The target is an FeS cluster biogenesis domain-containing protein from Priestia koreensis.

Target sequence: MMKVTERAANYVQALHQELGEEGFLRIRIKSECCNQYQYSFSLALSPQDGDVTEEISGITVLVNQADWRYMKDIKVDVVDGEFIVHNPHPLLSL

Starting nanobody, numbered sequentially rather than by an antibody scheme: QVQLQESGGGLVQAGGSLRLSCAASGRVGGIILMGWFRQAPGKEREFVAAINRGGRYTKYVDSVKGRFTISRDNSKNTVYLEMNSLKPEDTAVYYCGASTDLVLYWLPLEDYDYWGQGTQVTVSS

Structure prediction before any mutation:
């Protein structure tokens, strides 16, 4: 089950205020390095075809269906203004 | 799905001004960010300016701050770049880009989903 900490949810809401836009948090696997996934984070106005949509901690998270099996159990946090992803599943292969 | 058409380029003397336009058409409702990039011959494409859909977020590369202004007209799905005090180093092909995602922390070229064909700006000394 995907988790979003209160710190991460609050950070996203603060971004909405700063940017003047409500948006969904998109998380992508960008690459892999050192037995870990590298992630990127963005705001989007709507889901795209093939998105899995998760409502967690009062925010909406989007993940591409192709990545879902690798990301379904991640925990998303924010520390010092940066997103941190904990993935309990070790990188085996893509 | 989204097409971007730039216009307004041309030849201008140093110190002059130009206004670029980028009109978006097609499925524009998901576009959260539009921006301008430029590429001089033999150089990599570089970021110039960006503006979000709401207009509150604007960003400029340092070399154009105070000289260029990005703005938008949502009723026309059009973004403008007012370029003043032009210098020969501003000579480049200017590209409009649009994204359905506003990438946090960075605005790299690979994160824009749609690109125009470009408009030439030439600043003579």
């Amino acid at each position: 089950m995907m988790k979003v900490t209160e710190r991460a949810a609050n950070y996203v809401q603060a971004l909405h205020q700063e940017l003047g836009e409500e948006g969904f948090l998109r998380i992508r696997i960008k690459s892999e390095c050192c037995n870990q996934y590298q992630y990127s984070f963005s705001l989007a106005l709507s889901p795209q075809d093939g998105d899995v949509t998760e409502e967690i901690s009062g925010i909406t998270v989007l993940v591409n269906q192709a990545d879902w099996r690798y990301m379904k159990d991640i925990k998303v946090d924010v520390v010092d203004g940066e997103f941190i992803v904990h993935n309990p599943h070790p990188l085996l292969s893509l | 799905q989204v097409q971007l058409q730039e216009s307004g380029g041309g030849l201008v003397q140093a110190g002059g001004s130009l206004r670029l336009s980028c009109a978006a058409s097609g499925r524009v409702g998901g576009i959260i960010l539009m921006g301008w990039f430029r590429q001089a011959p033999g150089k990599e494409r570089e970021f110039v300016a960006a503006i979000n859909r709401g207009g509150r977020y604007t960003k400029y590369v340092d070399s154009v701050k105070g000289r260029f202004t990005i703005s938008r007209d949502n009723s026309k799905n059009t973004v403008y770049l007012e370029m003043n005090s032009l210098k020969p180093e501003d000579t480049a092909v200017y590209y409009c880009g649009a994204s359905t995602d506003l990438v946090l922390y960075w605005l790299p070229l690979e994160d824009y989903d749609y690109w125009g064909q470009g408009t030439q700006v030439t600043v003579s000394s």

All interfaces here are computer models, and every effect on binding is predicted from them, not measured.

The first mutant carries R53K in the nanobody's CDR2, where the arginine rests against target E21 and L45 and hydrogen-bonds to E21 through its backbone. It performs about level with the starting design in silico, so that design remains the incumbent. Lysine keeps only the L45 contact, which suggests that the E21 contacts contribute little here.

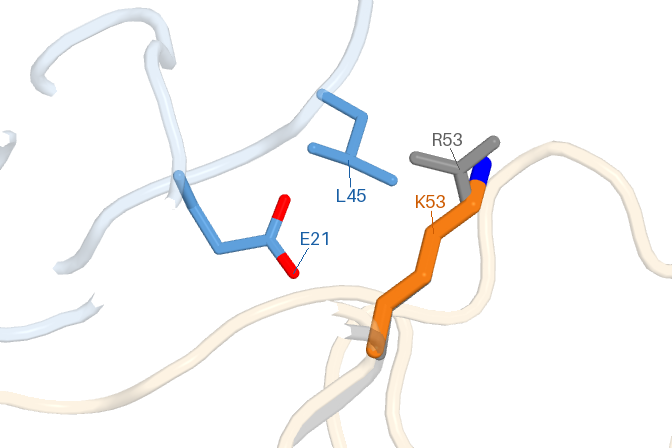
R53K near target E21 and L45, with the old side chain gray, the new one orange and target residues blue. In every panel, a dashed line is a polar contact in that particular model; a bond that most other predictions lack is treated as absent in the text.

The next mutant combines N52D and G54K in CDR2 with V103L and L104N in CDR3. N52 and G54 hydrogen-bond to target L19 and E21, respectively, while V103 grazes F41 and S42. L104 nestles against target L15, F41 and F83 and pairs its backbone with F41. This is expected to be a much weaker binder, and no reliable complex emerges. A polar asparagine in that hydrophobic patch is a plausible cause, though the mutations cannot be separated.

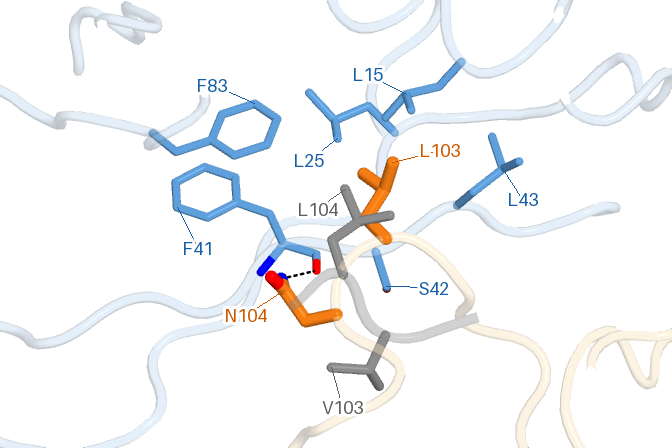
L104N and V103L with target L15, F41, S42 and F83.

Y105T replaces a CDR3 tyrosine that lies against target E82 and F83 and hydrogen-bonds to the backbone of G81 and F83. The mutation is expected to hurt. Threonine instead contacts target F41 and bonds to its backbone, while binder L104 gains contact with S42 and L43 and binder I32 loses L43. In this setting, the new contacts apparently do not repay the loss of the ring's reach.

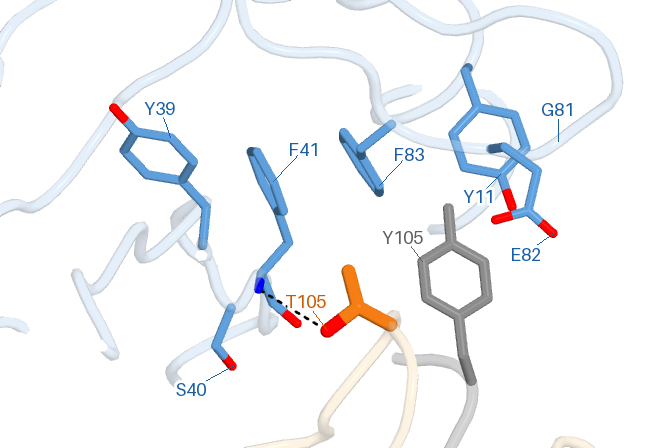
Y105T with target F41, G81, E82 and F83.

G29S, R53T, T100I and L104T span all three CDRs. G29 brushes target L45, R53 meets E21 and L45, T100 hydrogen-bonds to Q48, and L104 fills the hydrophobic patch. The mutant underperforms badly in silico. The model cannot place it with confidence, but a smaller, more polar residue at 104 is again a suspect.

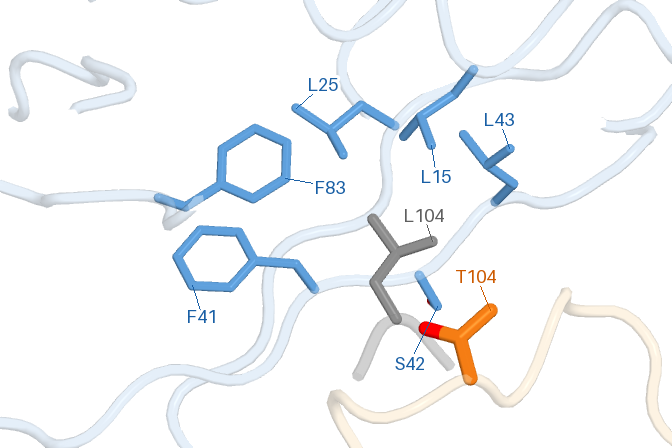
L104T, laid onto the incumbent's pose, with target L15, F41 and F83.

R53K returns alongside G54R, D101E and W106R. R53 and G54 both bond to target E21, D101 forms salt bridges with R26 and R28 and a hydrogen bond with S42, and W106 has no lasting partner. The mutant outperforms the starting design in silico and becomes the incumbent. E101 keeps those interactions with a longer side chain, R54 lies against target G20 and E21, and K53 retains L45. R106 sits near target K30, an unpromising pairing of like charges. The glutamate's reach or the new R54 contacts may account for the gain.

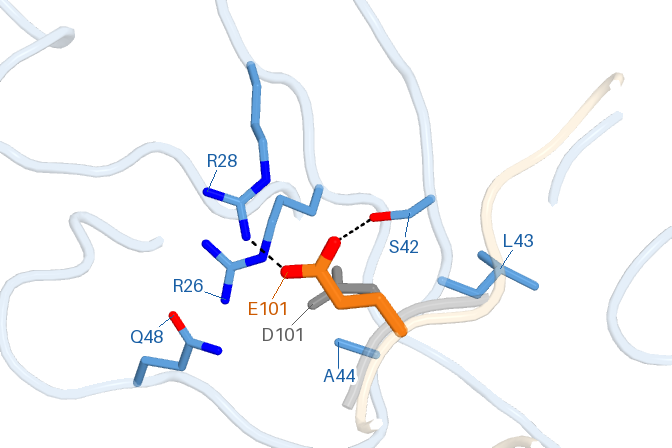
D101E with target R26, R28 and S42.

On this background come I32L, N52G, Y105T and P108E. I32, in CDR1, touches target L43 and L45, and N52 bonds to L19 and E21. Y105 still reaches G81, E82 and F83, while P108 has no steady contact. The result is expected to be a stronger binder, and all four mutations are carried forward.

The nanobody shifts on the target, with the backbone of its K53 and R54 now bonding to E18 in the target's helix. L32 meets target L19 and L45, T105 contacts S40 and bonds to the F41 backbone, and E108 grazes K30. Removing the side chain at 52 may let CDR2 settle around E18. Y105T was unfavorable alone, so either its effect depends on context or the other mutations outweigh it.

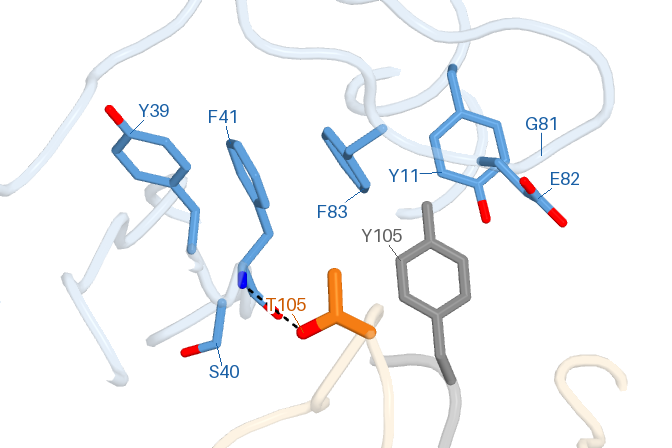
Y105T with target S40, F41 and F83.

Another mutant brings together K59G, L102I, V103T and D111T. K59 has no regular partner, and V103 only skims target F41 and S42. L102 leans on target L19 and L43 and pairs its backbone with L43, while D111 forms a salt bridge with K30. The set is expected to hurt greatly, and it yields no dependable model. Branching close to the backbone at 102 might disturb the fit, and threonine at 111 cannot supply the lost charge.

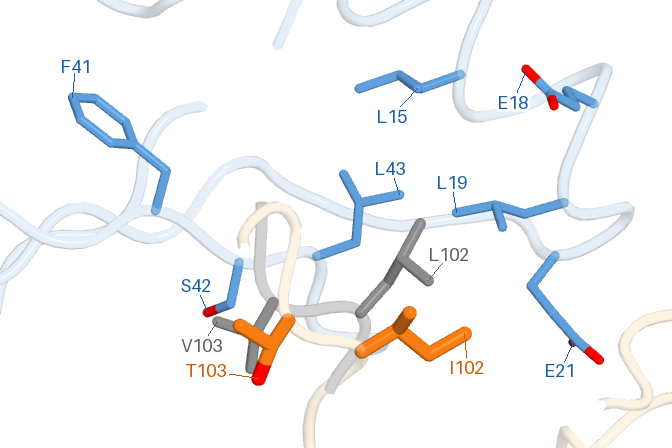
L102I and V103T with target L19, F41, S42 and L43.

G52S, R54S, R56G and E110D mainly alter the loop around target E18. G52 lies just within reach of it, R54 and R56 bond to it through their backbones, and E110 pairs with target K30. This mutant underperforms the incumbent in silico. Both serines hydrogen-bond to E18, G56 keeps its backbone bond and D110 keeps the salt bridge, but binder K53 and G55 lose their backbone bonds to E18. The new side-chain bonds may be poor substitutes for that backbone grip.

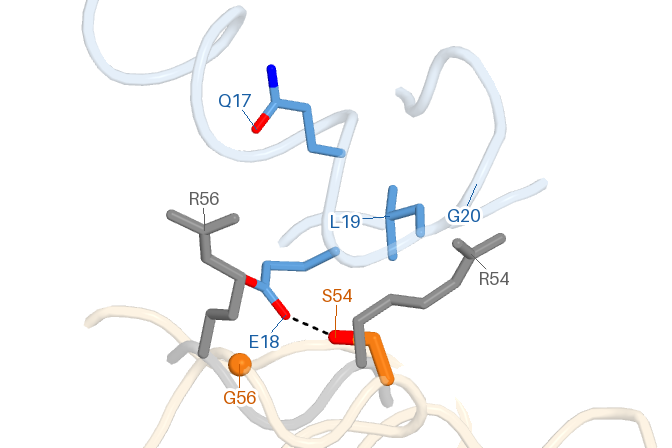
R54S and R56G with target Q17, E18 and L19.

E101D restores the original aspartate, shortening a side chain that engages target R26, R28, S42 and A44. The reversion is expected to give a weaker binder. Aspartate retains all those partners, yet binder L32 loses target L19, and K53 and R54 lose their backbone bonds to E18. Glutamate's extra length probably lets the salt bridges form while CDR2 stays seated.

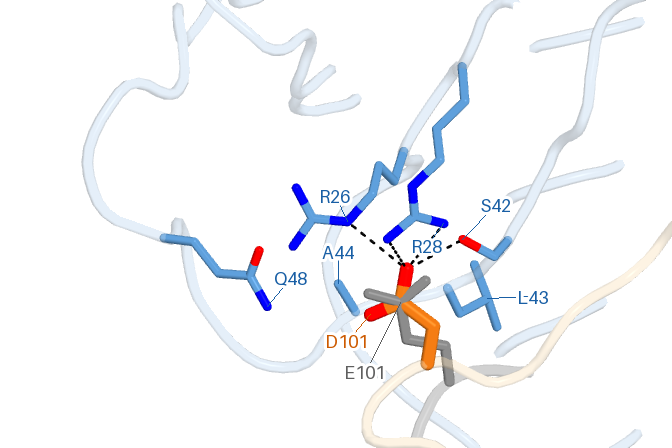
E101D with target R26, R28, S42 and A44.

Y112M changes a CDR3 residue that makes no steady contact with the target. It is expected to help, and the mutant takes over as incumbent. Methionine has no steady partner either, so the contacts do not explain the gain.

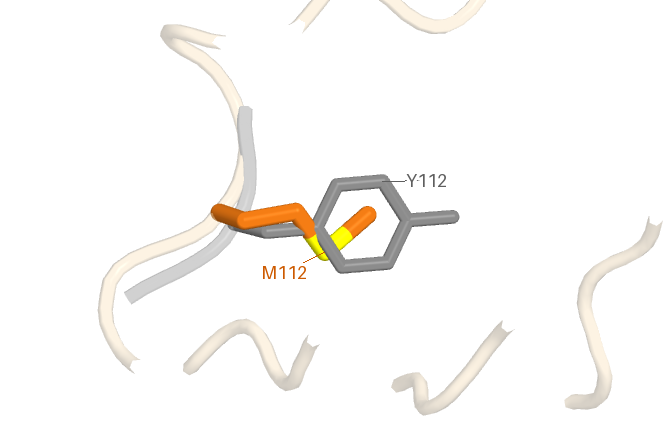
Y112M, with no target residue close enough to be drawn.

Y57F removes the hydroxyl from a CDR2 tyrosine that rests on target L15 and E18 and bonds to E18 through its backbone. Predicted binding is essentially unchanged, and the incumbent stays. Phenylalanine preserves these contacts, so the hydroxyl seems dispensable.

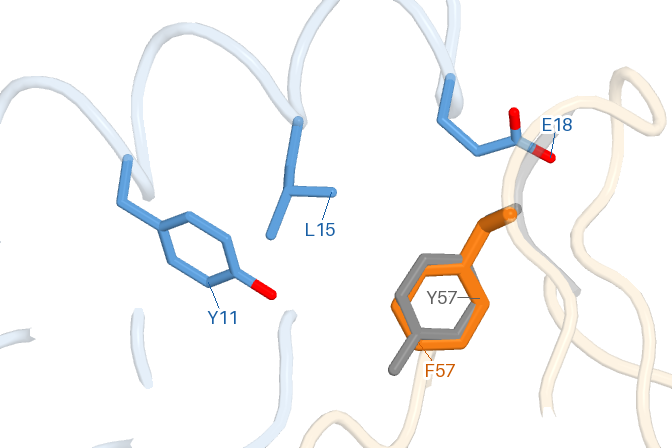
Y57F with target Y11, L15 and E18.

L32R, L102V, L104I and T105K are tried together. L32 touches target L19 and L45, and L102 meets E18, L19 and L43. L104 covers L15, F41, S42, L43 and F83, while T105 sits on S40 and F41. In silico, the mutant underperforms by a wide margin and has no trustworthy placement. It brings positive charge to largely nonpolar contacts and reshapes both CDR3 leucines, and either change could be costly.

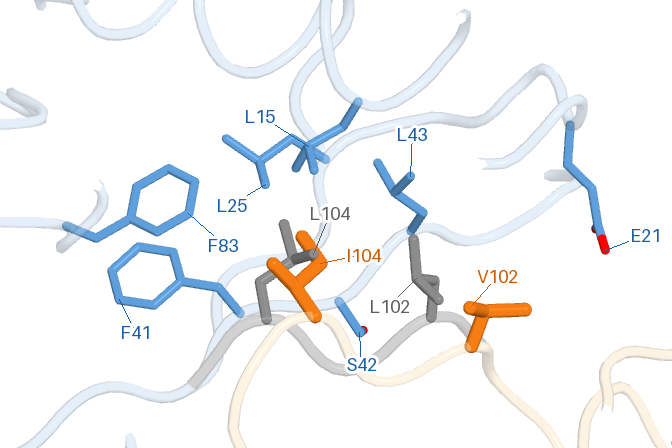
L104I and L102V with target L15, F41, L43 and F83.

In the mutant with R54H, Y57I, E101Y and T105Y, the outgoing residues are R54 on target E18, Y57 on L15 and E18, E101 on R26, R28 and S42, and T105 on S40 and F41. A far weaker binder is expected. H54 still holds E18, but I57 loses L15, and Y105 trades the F41 backbone bond for contact with F83. Y101 touches S42 and A44 without forming salt bridges. Leaving the target's arginines without their acidic partner is probably a major cost.

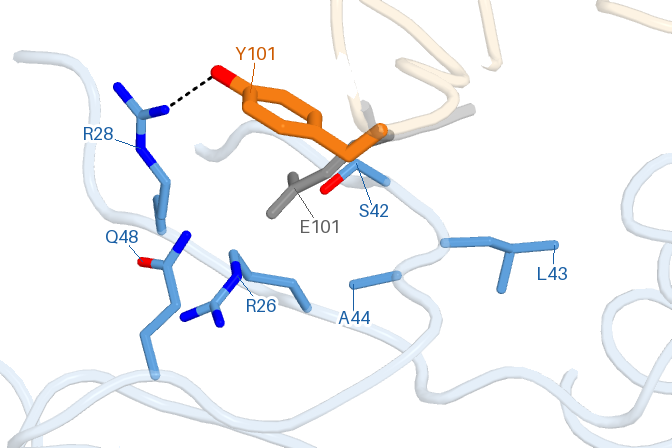
E101Y with target R26, R28, S42 and A44.

Next are R56S, E101M, L104A and E108D. R56 bonds to target E18, E101 pairs with R26 and R28, L104 occupies the hydrophobic patch, and E108 brushes K30. Together they are expected to hurt severely. D108 gains a salt bridge with K30, but S56 scarcely reaches E18 and M101 keeps only S42. A104 retains the F41 backbone pairing and touches F83 while losing L15, S42 and L43. Backbone pairing and a new salt bridge seem unable to offset the missing charge and bulk.

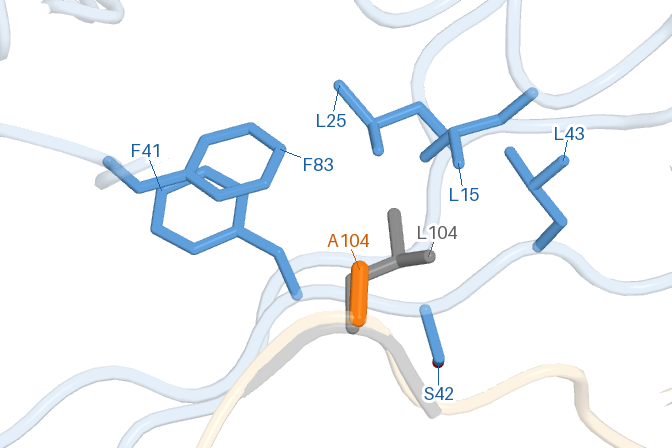
L104A with target L15, F41, L43 and F83.

V103I enlarges a side chain that only grazes target F41 and S42. The mutation is expected to make little difference and is not kept. Isoleucine's contact is just as light, so the added carbon apparently finds nothing to fill.

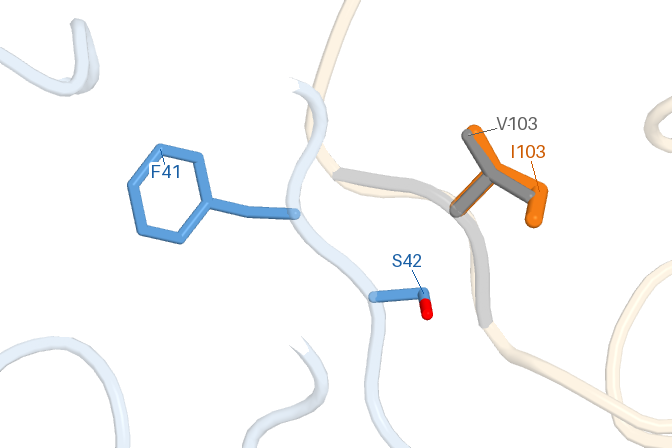
V103I with target F41 and S42.

R54S, R56G and E110D reappear, this time with K53R. The old residues at 53, 54 and 56 bond to target E18 through their backbones, and E110 pairs with K30. The mutant ties with the incumbent in silico and does not replace it. These interactions survive, although binder G55 loses its E18 bond. R53 adds a salt bridge with target E21 and a bond to the L19 backbone. The earlier, related mutant may have suffered from G52S, but K53R and Y112M also distinguish the two.

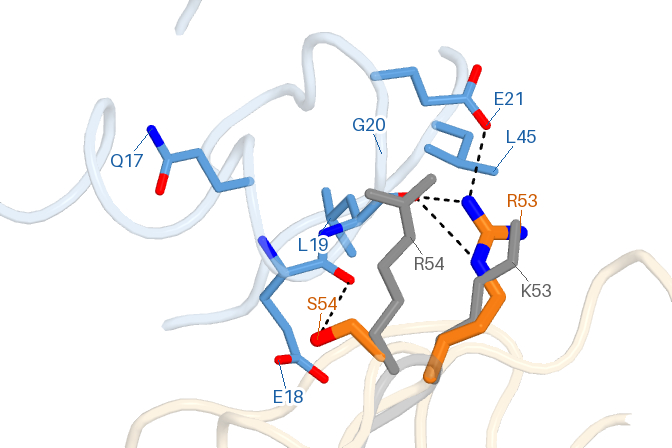
R54S and K53R with target E18, L19 and E21.

K53H, G55N, L102W and T105I follow. K53 and G55 make backbone bonds to target E18, L102 contacts E18, L19 and L43, and T105 bonds to the F41 backbone. The mutant underperforms heavily in silico. W102 extends to target L15, but I105 keeps only S40, and binder positions 53 through 56 all lose their backbone bonds to E18. The bulky tryptophan or the loss of glycine's flexibility may dislodge CDR2.

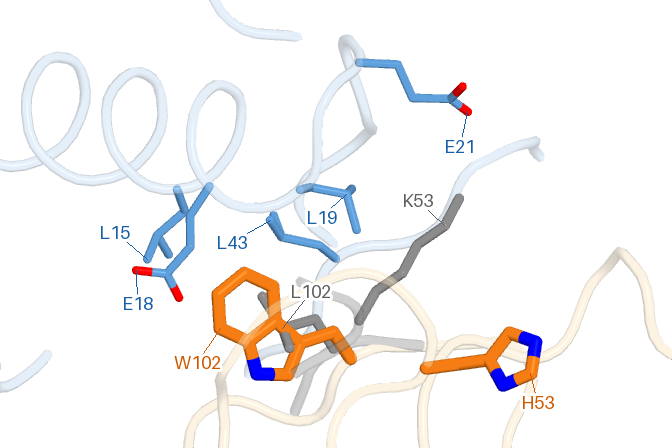
L102W and K53H with target L15, E18, L19 and L43.

R56G is combined with R106P, L107V and E110S. R56 bonds to target E18 through its backbone, R106 and L107 have no steady partners, and E110 pairs with K30. No clear change in binding is expected, so the incumbent holds. G56 keeps its bond, S110 loses the salt bridge, and binder T105 gains backbone pairing with target F41. That salt bridge may be expendable, or its loss may be offset.

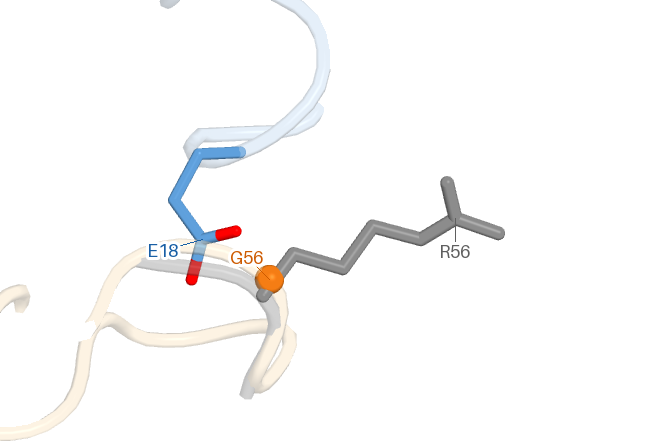
R56G with target E18.

R56N tests the same CDR2 position alone, replacing an arginine whose backbone bonds to target E18. The mutant matches the incumbent in silico and is not adopted. Asparagine makes the same bond, consistent with the backbone mattering more than the side chain here.

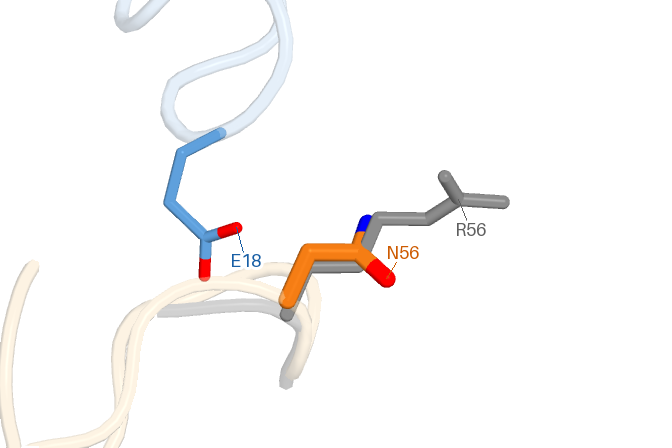
R56N with target E18.

The best design is therefore the incumbent established by Y112M. It carries I32L, N52G, R53K, G54R, D101E, Y105T, W106R, P108E and Y112M, has a confidently modelled interface, and is expected to be a much stronger binder than the starting nanobody.

Final sequence: QVQLQESGGGLVQAGGSLRLSCAASGRVGGILLMGWFRQAPGKEREFVAAIGKRGRYTKYVDSVKGRFTISRDNSKNTVYLEMNSLKPEDTAVYYCGASTELVLTRLELEDMDYWGQGTQVTVSS

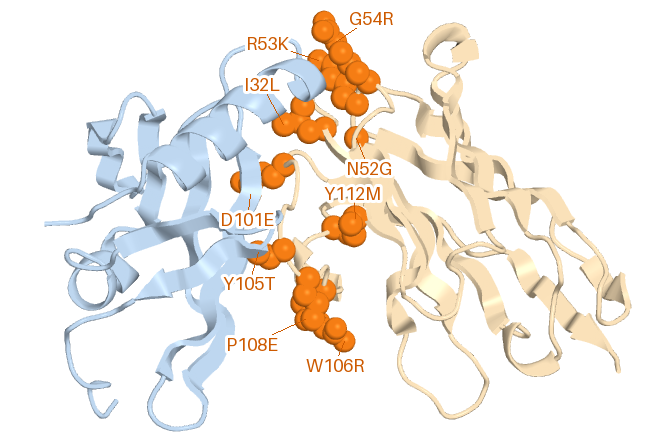
The final complex, with the target pale blue, the binder pale orange and the side chains that differ from the start as orange spheres.

For this target, the predictions favor a CDR3 that pairs its backbone with the strand at F41 and L43. Leucine at binder positions 102 and 104 suits the hydrophobic surface formed by target L15, L19, F41, L43 and F83. Position 101 calls for an acid facing R26 and R28, preferably glutamate in the final pose. Threonine at 105 fits that pose by bonding to the F41 backbone, while acids at 110 and 111 meet K30, with 110 appearing less critical.

The predictions also favor a CDR2 whose backbone cradles target E18 from positions 53 through 57, with glycines at 52 and 55 and an aromatic ring at 57 against L15. Position 56 tolerates different side chains, and methionine is preferred to tyrosine at 112 for reasons that remain unclear. Changes to avoid are those that loosen the hold on E18, remove the charge at 101, or replace the leucines at 102 and 104, although the last two were tested only alongside other mutations.